# Fitting a minibinder to a Roadblock/LAMTOR2 domain

A cysteine sits midway along a strand of our target, offering its backbone to a partner, with a helical surface close by. The target is a Roadblock/LAMTOR2 domain-containing protein from an unclassified Amoebophrya, and the sequence may be just one domain of it.

Target sequence: MTDIFTYMDKLVAETDGLRSIAVADRDGVAVLRAPQAANLQMSDLQSEQILTTIFSLTTDQTTKVKLLGNCRSICLMHDDATVLQGNFGPLVITLNAQRQCHIAELTEVLQDLKEVLSQAKEVIAREIDNW

Starting binder, 89 residues: SKKKRKEVEIDFENGDKIKIIMDFDYDDDDLDVKVTVTVNGEEVPFDVEPSLLKILIALVVGEDKEIKMVLVTEFIKKLTLILKELEKN

Here is the predicted structure of the unmutated complex.
């Protein structure tokens, strides 16, 4: 799996209901995104940054409750979307899906993506420019 | 009537889950808000304070994404304090 961009584009295309994947730092600056080929509008970029910031703040707050430990993922089901977010090292993965998309399916996608990204983490660490 | 549901599910590395269900029911300018909080499937007591209710109403009716982000952050801060208080019991 040497071409992470092609894998992510394929993952979005083949997962029914999945609209986009973004991998970003905790400030919301995207490192990887799918689909890559689309011209993103400013509203789409703002939404990615907002969602990443919410995840970061929420995980920071819940870590303060000793009983709970570290947050693994957050799922937001609202309006016309289901959004699943999780940590990957210092990065945040955000899956944006249609409201009807099942959480269990998104959770599998998140786990599969994490495994592929683990194999590609050296490439990710070196190359950040083209988002 | 118009009904909206917003759900947040938080999974933790130790296997614990918190689920927050917010049900909004609009009827002729009346807004009913019901908040259900569960920890590992068991409902916990959760009183909606007036300041928290204001945040929830603004999340439903607001259109400004930046304001919504601030409101979500304030909601999570208040929820964390409530959960921390329950931890002491």

The binder's first strand pairs with the target strand around that cysteine, Cys75, while its second helix lies against the target's helical surface. All structures and outcomes here are computed predictions, not measurements. Each round mutates the best binder so far, called the parent sequence.

## Round 1: Glu7Tyr, Glu13Ala, Lys84Leu

Q: The binder's Glu7 and Glu13 pair through their backbones with the target's Met77 and Asn70. Glu13 also touches target Arg72, and Lys84 grazes target Lys64 and Val65. What if they become tyrosine, alanine and leucine?

A: The variant ties in silico, so the parent stays. Both backbone pairings survive, as expected of bonds that need no side chain. Ala13 loses Arg72 while Leu84 settles against Val65, perhaps an even trade.

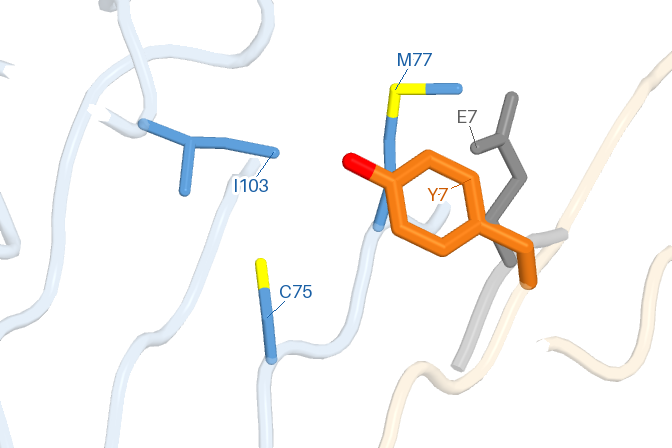
Glu7Tyr near target Cys75, Met77 and Ile103, with the old side chain gray, the new one orange and target residues blue. Each close-up shows one of several predicted models, with close polar atoms joined by dashes; the text goes by what most predictions agree on, which may be fewer bonds.

## Round 2: Glu9Lys, Ile18Lys, Glu87Thr

Q: Glu9 pairs with the target's Cys75 backbone, Ile18 leans on target Leu68, and Glu87 meets the target loop at Lys66 and Leu67. How do two lysines and a threonine fare?

A: They underperform in silico and are dropped. The complex cannot be modelled with confidence, so there are no new contacts to interpret. A charge replacing the hydrophobic Ile18 is one possible cause.

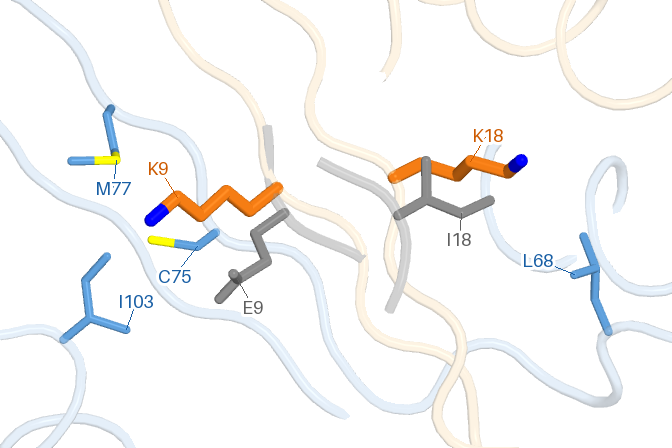
Glu9Lys and Ile18Lys with target Leu68, Cys75, Met77 and Ile103.

## Round 3: Lys6Trp, Lys84Glu

Q: Lys6, on the binder's first strand, rests against the target's His78, and Lys84 skims target Lys64 and Val65. What do tryptophan and glutamate do here?

A: The pair outperforms the parent in silico and is carried forward. Trp6 covers both His78 and Asp79 of the target and hydrogen-bonds to the latter. Glu84 remains peripheral, though it removes a positive charge near Lys64. Either change could contribute.

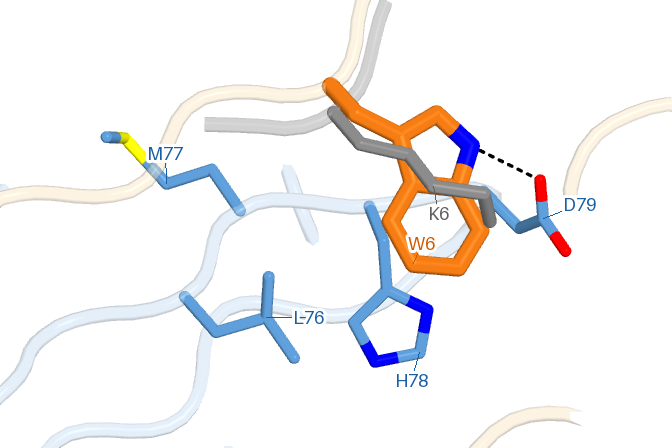
Lys6Trp beside target Leu76, Met77, His78 and Asp79.

## Round 4: Asn14Lys, Thr73Gln

Q: Asn14, in a binder loop, hydrogen-bonds to the target's Leu68 backbone, while Thr73 on the helix brushes target Ile54 and Leu57. What comes of longer side chains?

A: In silico, little changes, and the parent is kept. Lys14 swaps the hydrogen bond for packing against Leu68 and Gly69, and Gln73 finds no lasting partner. Neither original contact appears essential.

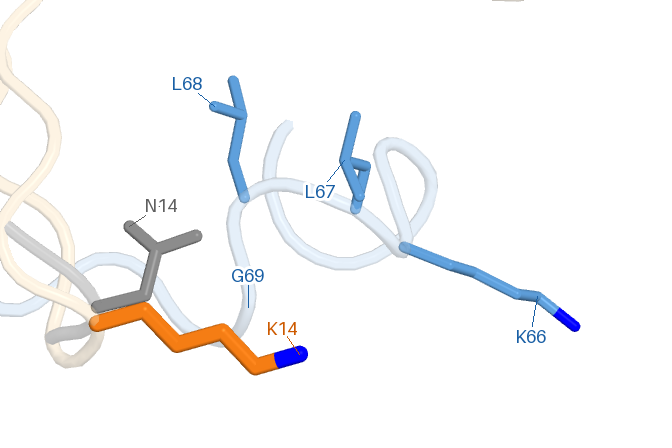
Lys replacing Asn14 (Asn14Lys) by target Lys66, Leu67, Leu68 and Gly69.

## Round 5: Glu9Leu, Asp11Thr, Thr80Phe

Q: Glu9 and Asp11 pair with the target's backbone at Cys75, Arg72 and Ser73, and Thr80 touches target Gln61. What happens with leucine, threonine and phenylalanine?

A: This trio outperforms in silico and becomes the parent. The strand pairing is unchanged, and Phe80 reaches across target Gln61 and Thr62. The ring probably buries more surface, and threonine suits a strand better than aspartate, but the credit cannot be divided.

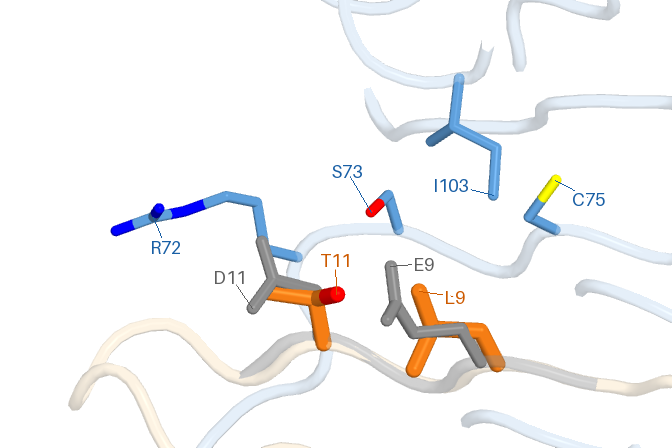
Asp11Thr and Glu9Leu opposite target Arg72, Ser73 and Cys75, with Ile103 also drawn.

## Round 6: Arg5Tyr, Ile10Asn

Q: Arg5 lightly contacts the target's Met77, His78, Asp79 and Arg99, while Ile10 sits against target Ile74. How does the strand take tyrosine and asparagine?

A: It underperforms in silico by a wide margin, and both mutations are discarded. Tyr5 is as loosely engaged as the arginine was, but Asn10 only grazes Ser73 and Ile74. Replacing a hydrophobic contact with a polar amide is the likelier problem.

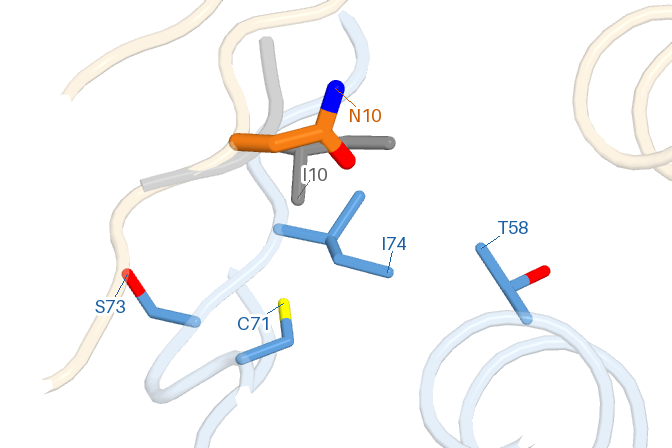
Ile10Asn among target Thr58, Cys71, Ser73 and Ile74.

## Round 7: Val72Leu, Leu81Asp

Q: Neither Val72 nor Leu81, both on the binder's second helix, holds a consistent contact with the target. What follows when they become leucine and aspartate?

A: The result outperforms the parent in silico and replaces it. Asp81 forms a salt bridge with the target's Lys64, while Leu72 still has no regular partner. The charge pair is the visible explanation, although leucine's preference for helices may also help.

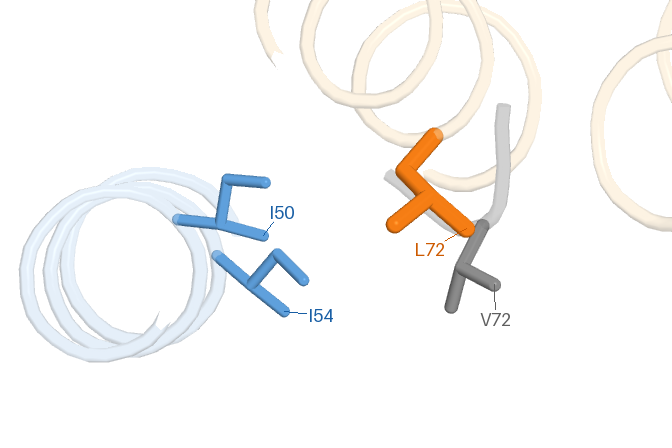
Val72Leu with target Ile50 and Ile54.

## Round 8: Lys65Ala, Met69Gln, Ile76Ala

Q: The binder's Lys65 has no stable partner, Met69 touches the target's Ile50, and Ile76 touches target Thr58. What do two alanines and a glutamine change?

A: The variant matches the parent in silico and is set aside. Gln69 lies against target Ile50 and Thr53, Ala65 skims Gln46 and Ile50, and Ala76 hardly reaches Thr58 or Gln61. This stretch of helix seems forgiving.

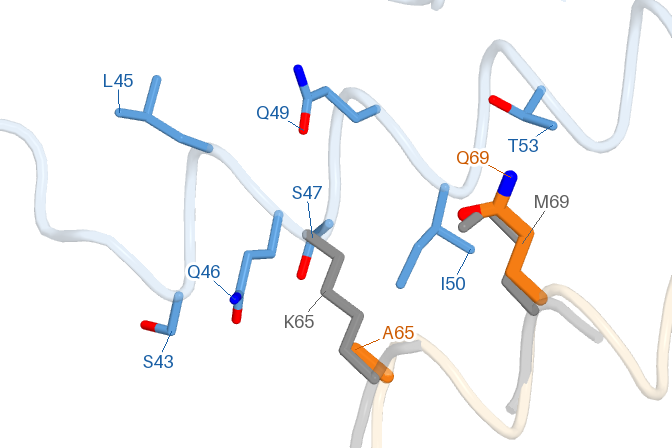
Met69Gln and Lys65Ala along the target helix, including Gln46, Ile50 and Thr53.

## Round 9: Lys4Asn, Val8Tyr

Q: Lys4 makes a salt bridge with the target's Asp79, and Val8 rests on target Leu76. How do asparagine and tyrosine compare?

A: They come out level in silico, leaving the parent in place. Asn4 hydrogen-bonds to Asp79 and Tyr8 keeps the Leu76 contact, so each apparently stands in for its predecessor.

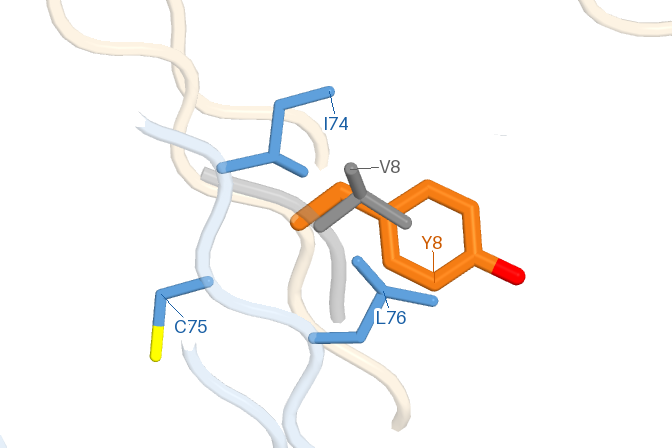
Val8Tyr next to target Ile74, Cys75 and Leu76.

## Round 10: Phe12Arg, Glu87Phe

Q: Phe12 nestles among the target's Thr62, Leu68, Asn70 and Cys71. Glu87 touches target Val65 and hydrogen-bonds to the backbone of Lys66 and Leu67. What about arginine and phenylalanine in their places?

A: The design underperforms badly in silico and is dropped. Arg12 retains only Leu68, adding a hydrogen bond to its backbone, and Phe87 disengages. A charged group probably fits poorly where the ring sat, though either loss could matter.

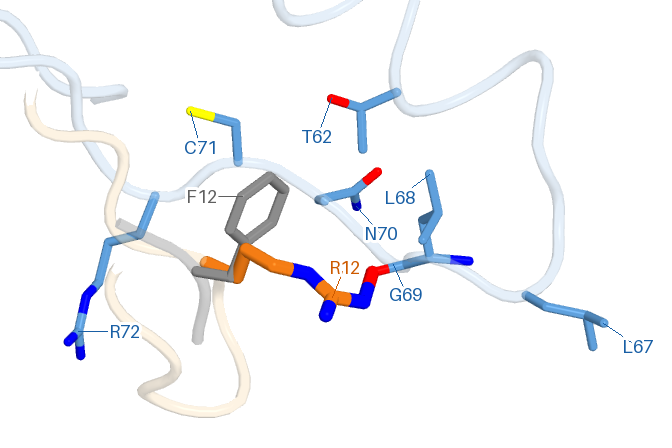
Phe12Arg by target Thr62 and the stretch from Leu67 to Arg72.

## Round 11: Ile10Thr, Glu84Asn

Q: Ile10 contacts the target's Ile74, and Glu84 now lies against target Lys64. What is the effect of threonine and asparagine?

A: The pair underperforms in silico, so the parent stands. Thr10 only brushes target Cys71, Ser73 and Ile74. Asn84 touches Lys64 and Val65, but the binder's Asp81 loses its salt bridge. Thinner hydrophobic packing at position 10 is again a suspect.

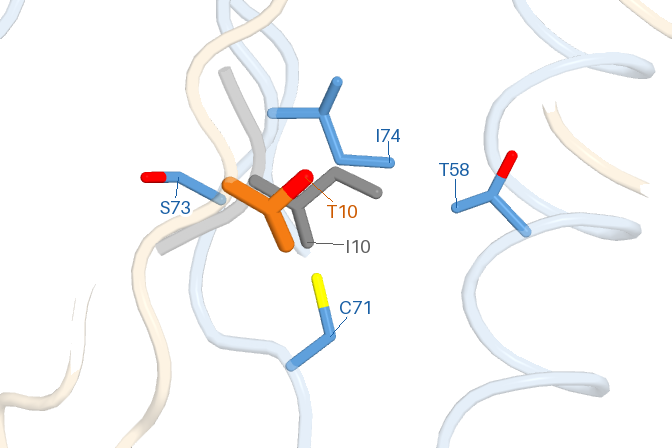
Ile10Thr facing target Thr58, Cys71, Ser73 and Ile74.

## Round 12: Ile18Leu, Glu87Gly

Q: Ile18, on the second strand, touches the target's Leu68, and Glu87 bonds to the target backbone at Lys66 and Leu67. Where do leucine and glycine leave the design?

A: About even in silico, with no change of parent. Leu18 makes lighter contact and Gly87 lets go of the loop. Glu87 thus looks dispensable, which points to Phe12Arg as the main trouble in round 10.

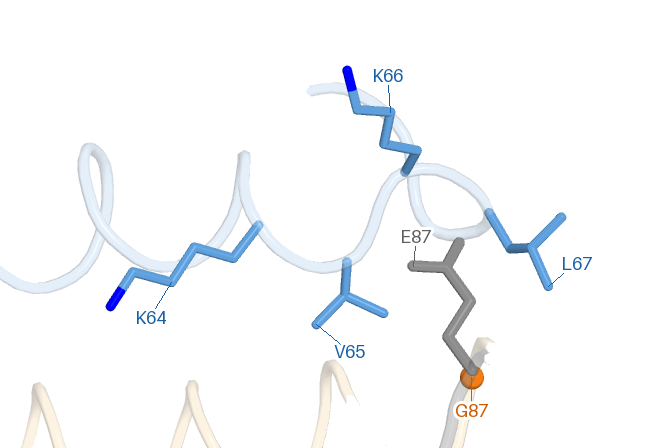
Glu87Gly near target Lys64, Val65, Lys66 and Leu67.

## Round 13: Ile10Leu, Lys65Pro

Q: Ile10 sits against the target's Ile74, while the binder's Lys65 lacks a regular partner. How do leucine and proline perform?

A: On a par with the parent in silico, and they are not adopted. Leu10 fits against target Cys71 and Ile74, and Pro65 grazes target Ile50. Position 10 seems to accept another shape if size and hydrophobicity are preserved.

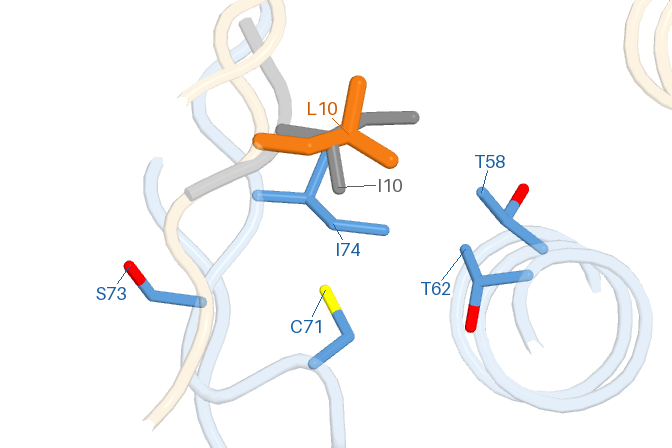
Ile10Leu with target Thr58, Thr62, Cys71, Ser73 and Ile74.

## Round 14: Ile10Arg, Ile76Leu, Phe80Ser

Q: Ile10 meets the target's Ile74, Ile76 meets its Thr58, and Phe80 spans its Gln61, Thr62 and Val65. What do arginine, leucine and serine bring?

A: Together they underperform heavily in silico and are discarded. Arg10 reaches Thr58 and Ile74, Leu76 shifts to target Ile54, and Ser80 keeps only Gln61. A charge in a hydrophobic spot and the missing ring are both plausible causes.

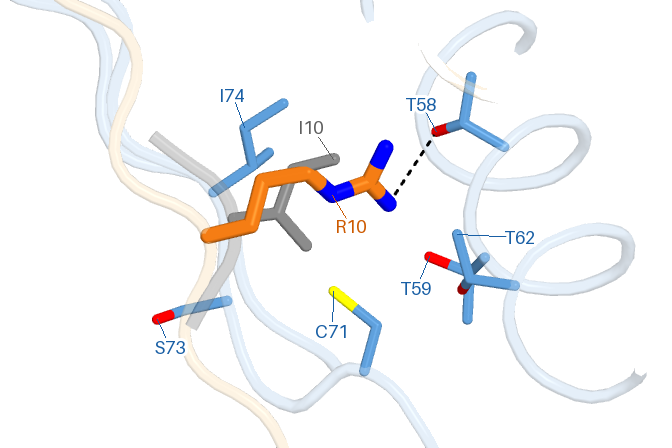
Ile10Arg amid target Thr58, Thr59, Thr62, Cys71 and Ile74.

## Round 15: Leu9Ile, Phe12Leu

Q: Leu9 pairs with the target's Cys75, and Phe12 sits among target Thr62, Leu68, Asn70 and Cys71. What if they become isoleucine and leucine?

A: The in silico result is a draw, and the parent remains. Ile9 keeps the pairing and adds contact with target Met77, while Leu12 holds Thr62 and Leu68. Position 12 appears to need a hydrophobic side chain, though not necessarily a ring.

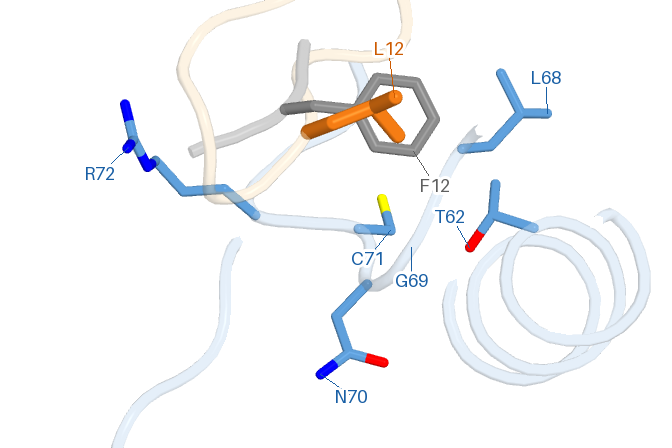
Phe12Leu beside target Thr62, Leu68, Asn70 and Cys71.

## Round 16: Glu7Pro, Phe80Glu

Q: Glu7 pairs with and rests against the target's Met77, and Phe80 covers target Gln61, Thr62 and Val65. How do proline and glutamate fare?

A: They underperform sharply in silico and are left behind. Pro7 still pairs with Met77, but Glu80 touches only Gln61, and the salt bridge from Asp81 to target Lys64 disappears. As in round 14, losing the ring probably hurts, though proline may also strain the strand.

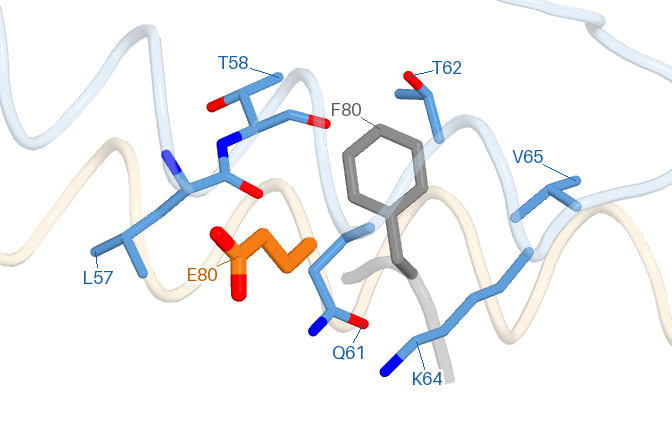
Phe80Glu against the target helix at Thr58, Gln61, Thr62 and Lys64.

## Round 17: Arg5His, Glu84Asn

Q: Arg5 hydrogen-bonds through its backbone to the target's Arg99, and Glu84 touches target Lys64. What do histidine and asparagine do?

A: They make no real difference in silico, so the parent is retained. His5 keeps the backbone bond, and Asn84 skims Lys64 and Val65. With Glu84Asn tolerated here, Ile10Thr is the likely source of round 11's decline.

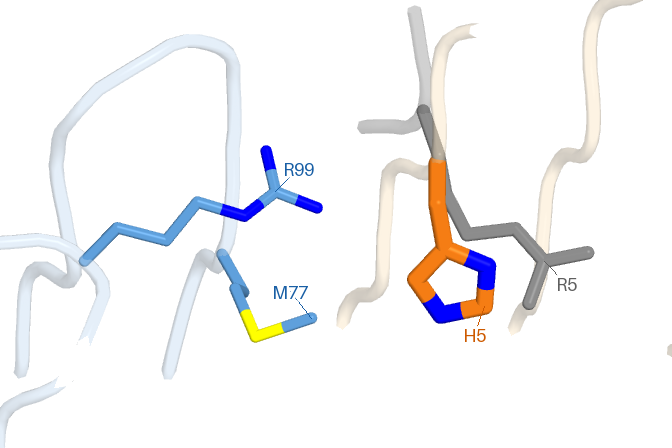
Arg5His with target Met77 and Arg99.

## Round 18: Lys4Glu, Lys65Pro

Q: Lys4 forms a salt bridge with the target's Asp79, and Lys65 has no settled contact. What results from glutamate and proline?

A: The variant keeps pace in silico without displacing the parent. Glu4 puts a like charge near Asp79, Trp6 loses its hold on that residue, and Pro65 brushes target Ile50. The contacts do not explain why this costs so little.

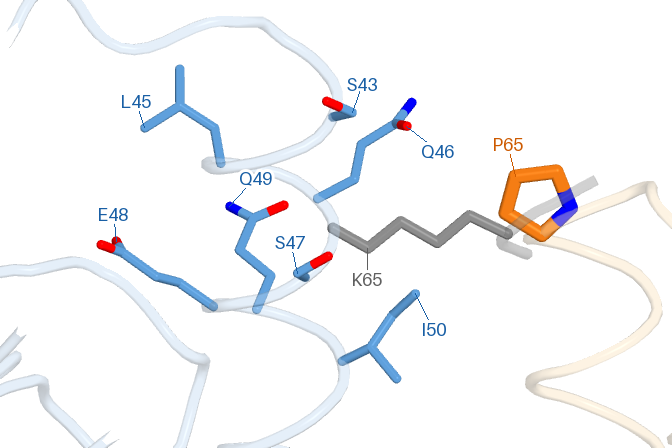
Lys65Pro near target Ser43, Gln46, Ser47 and Ile50.

## Round 19: Glu66Asn, Met69Leu

Q: Glu66, on the binder's second helix, has no consistent partner, and Met69 touches the target's Ile50. How do asparagine and leucine compare?

A: They outperform the parent in silico and are kept. Asn66 hydrogen-bonds to the target's Gln46 and Ser47 and to its backbone at Ser43 and Ser47, and also touches Ile50. Leu69 lies against target Ser47, Leu51 and Ile54. Together they seem to seat the helix better, matching an amide to polar groups and leucine to a hydrophobic patch.

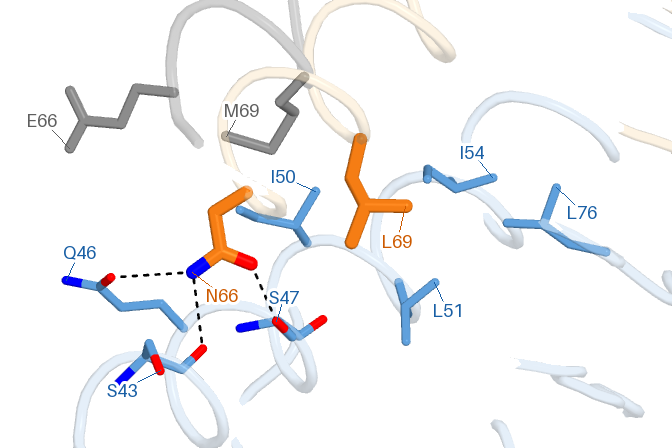
Met69Leu and Glu66Asn, with the old binder overlaid on the new pose, beside target Ser43, Gln46, Ser47, Ile50, Leu51 and Ile54.

## The final design

Round 19 gives the best design overall. It far outperforms the starting binder in silico, with a confidently predicted interface, and carries Lys6Trp, Glu9Leu, Asp11Thr, Glu66Asn, Met69Leu, Val72Leu, Thr80Phe, Leu81Asp and Lys84Glu.

Final sequence: SKKKRWEVLITFENGDKIKIIMDFDYDDDDLDVKVTVTVNGEEVPFDVEPSLLKILIALVVGEDKNIKLVLLTEFIKKLFDILEELEKN

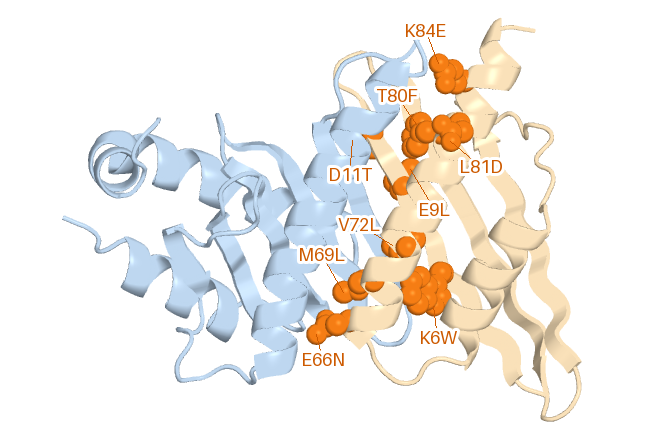
The final complex, with the target pale blue, the binder pale orange and side chains that differ from the start as orange spheres.

## What this target wants

The predictions favor a binder strand that pairs with the target's backbone from Asn70 to Met77 and carries sizeable hydrophobic side chains at two positions. Isoleucine or leucine suits position 10, against target Ile74, and phenylalanine or leucine suits position 12, against target Thr62 and Leu68. Tryptophan at 6 fits over target His78 and Asp79.

On the helix, they favor phenylalanine at 80 over target Gln61 and Thr62, aspartate at 81 beside target Lys64, and asparagine at 66 with leucine at 69 around target Ser47. These arrived alongside other mutations, so their individual shares are uncertain. Binder positions 4, 65 and 84 look flexible, and 87 tolerates even glycine.

The clearest thing to avoid is a polar or charged side chain at binder position 10, 12 or 80: every variant that replaces a hydrophobic residue there with one underperforms in silico.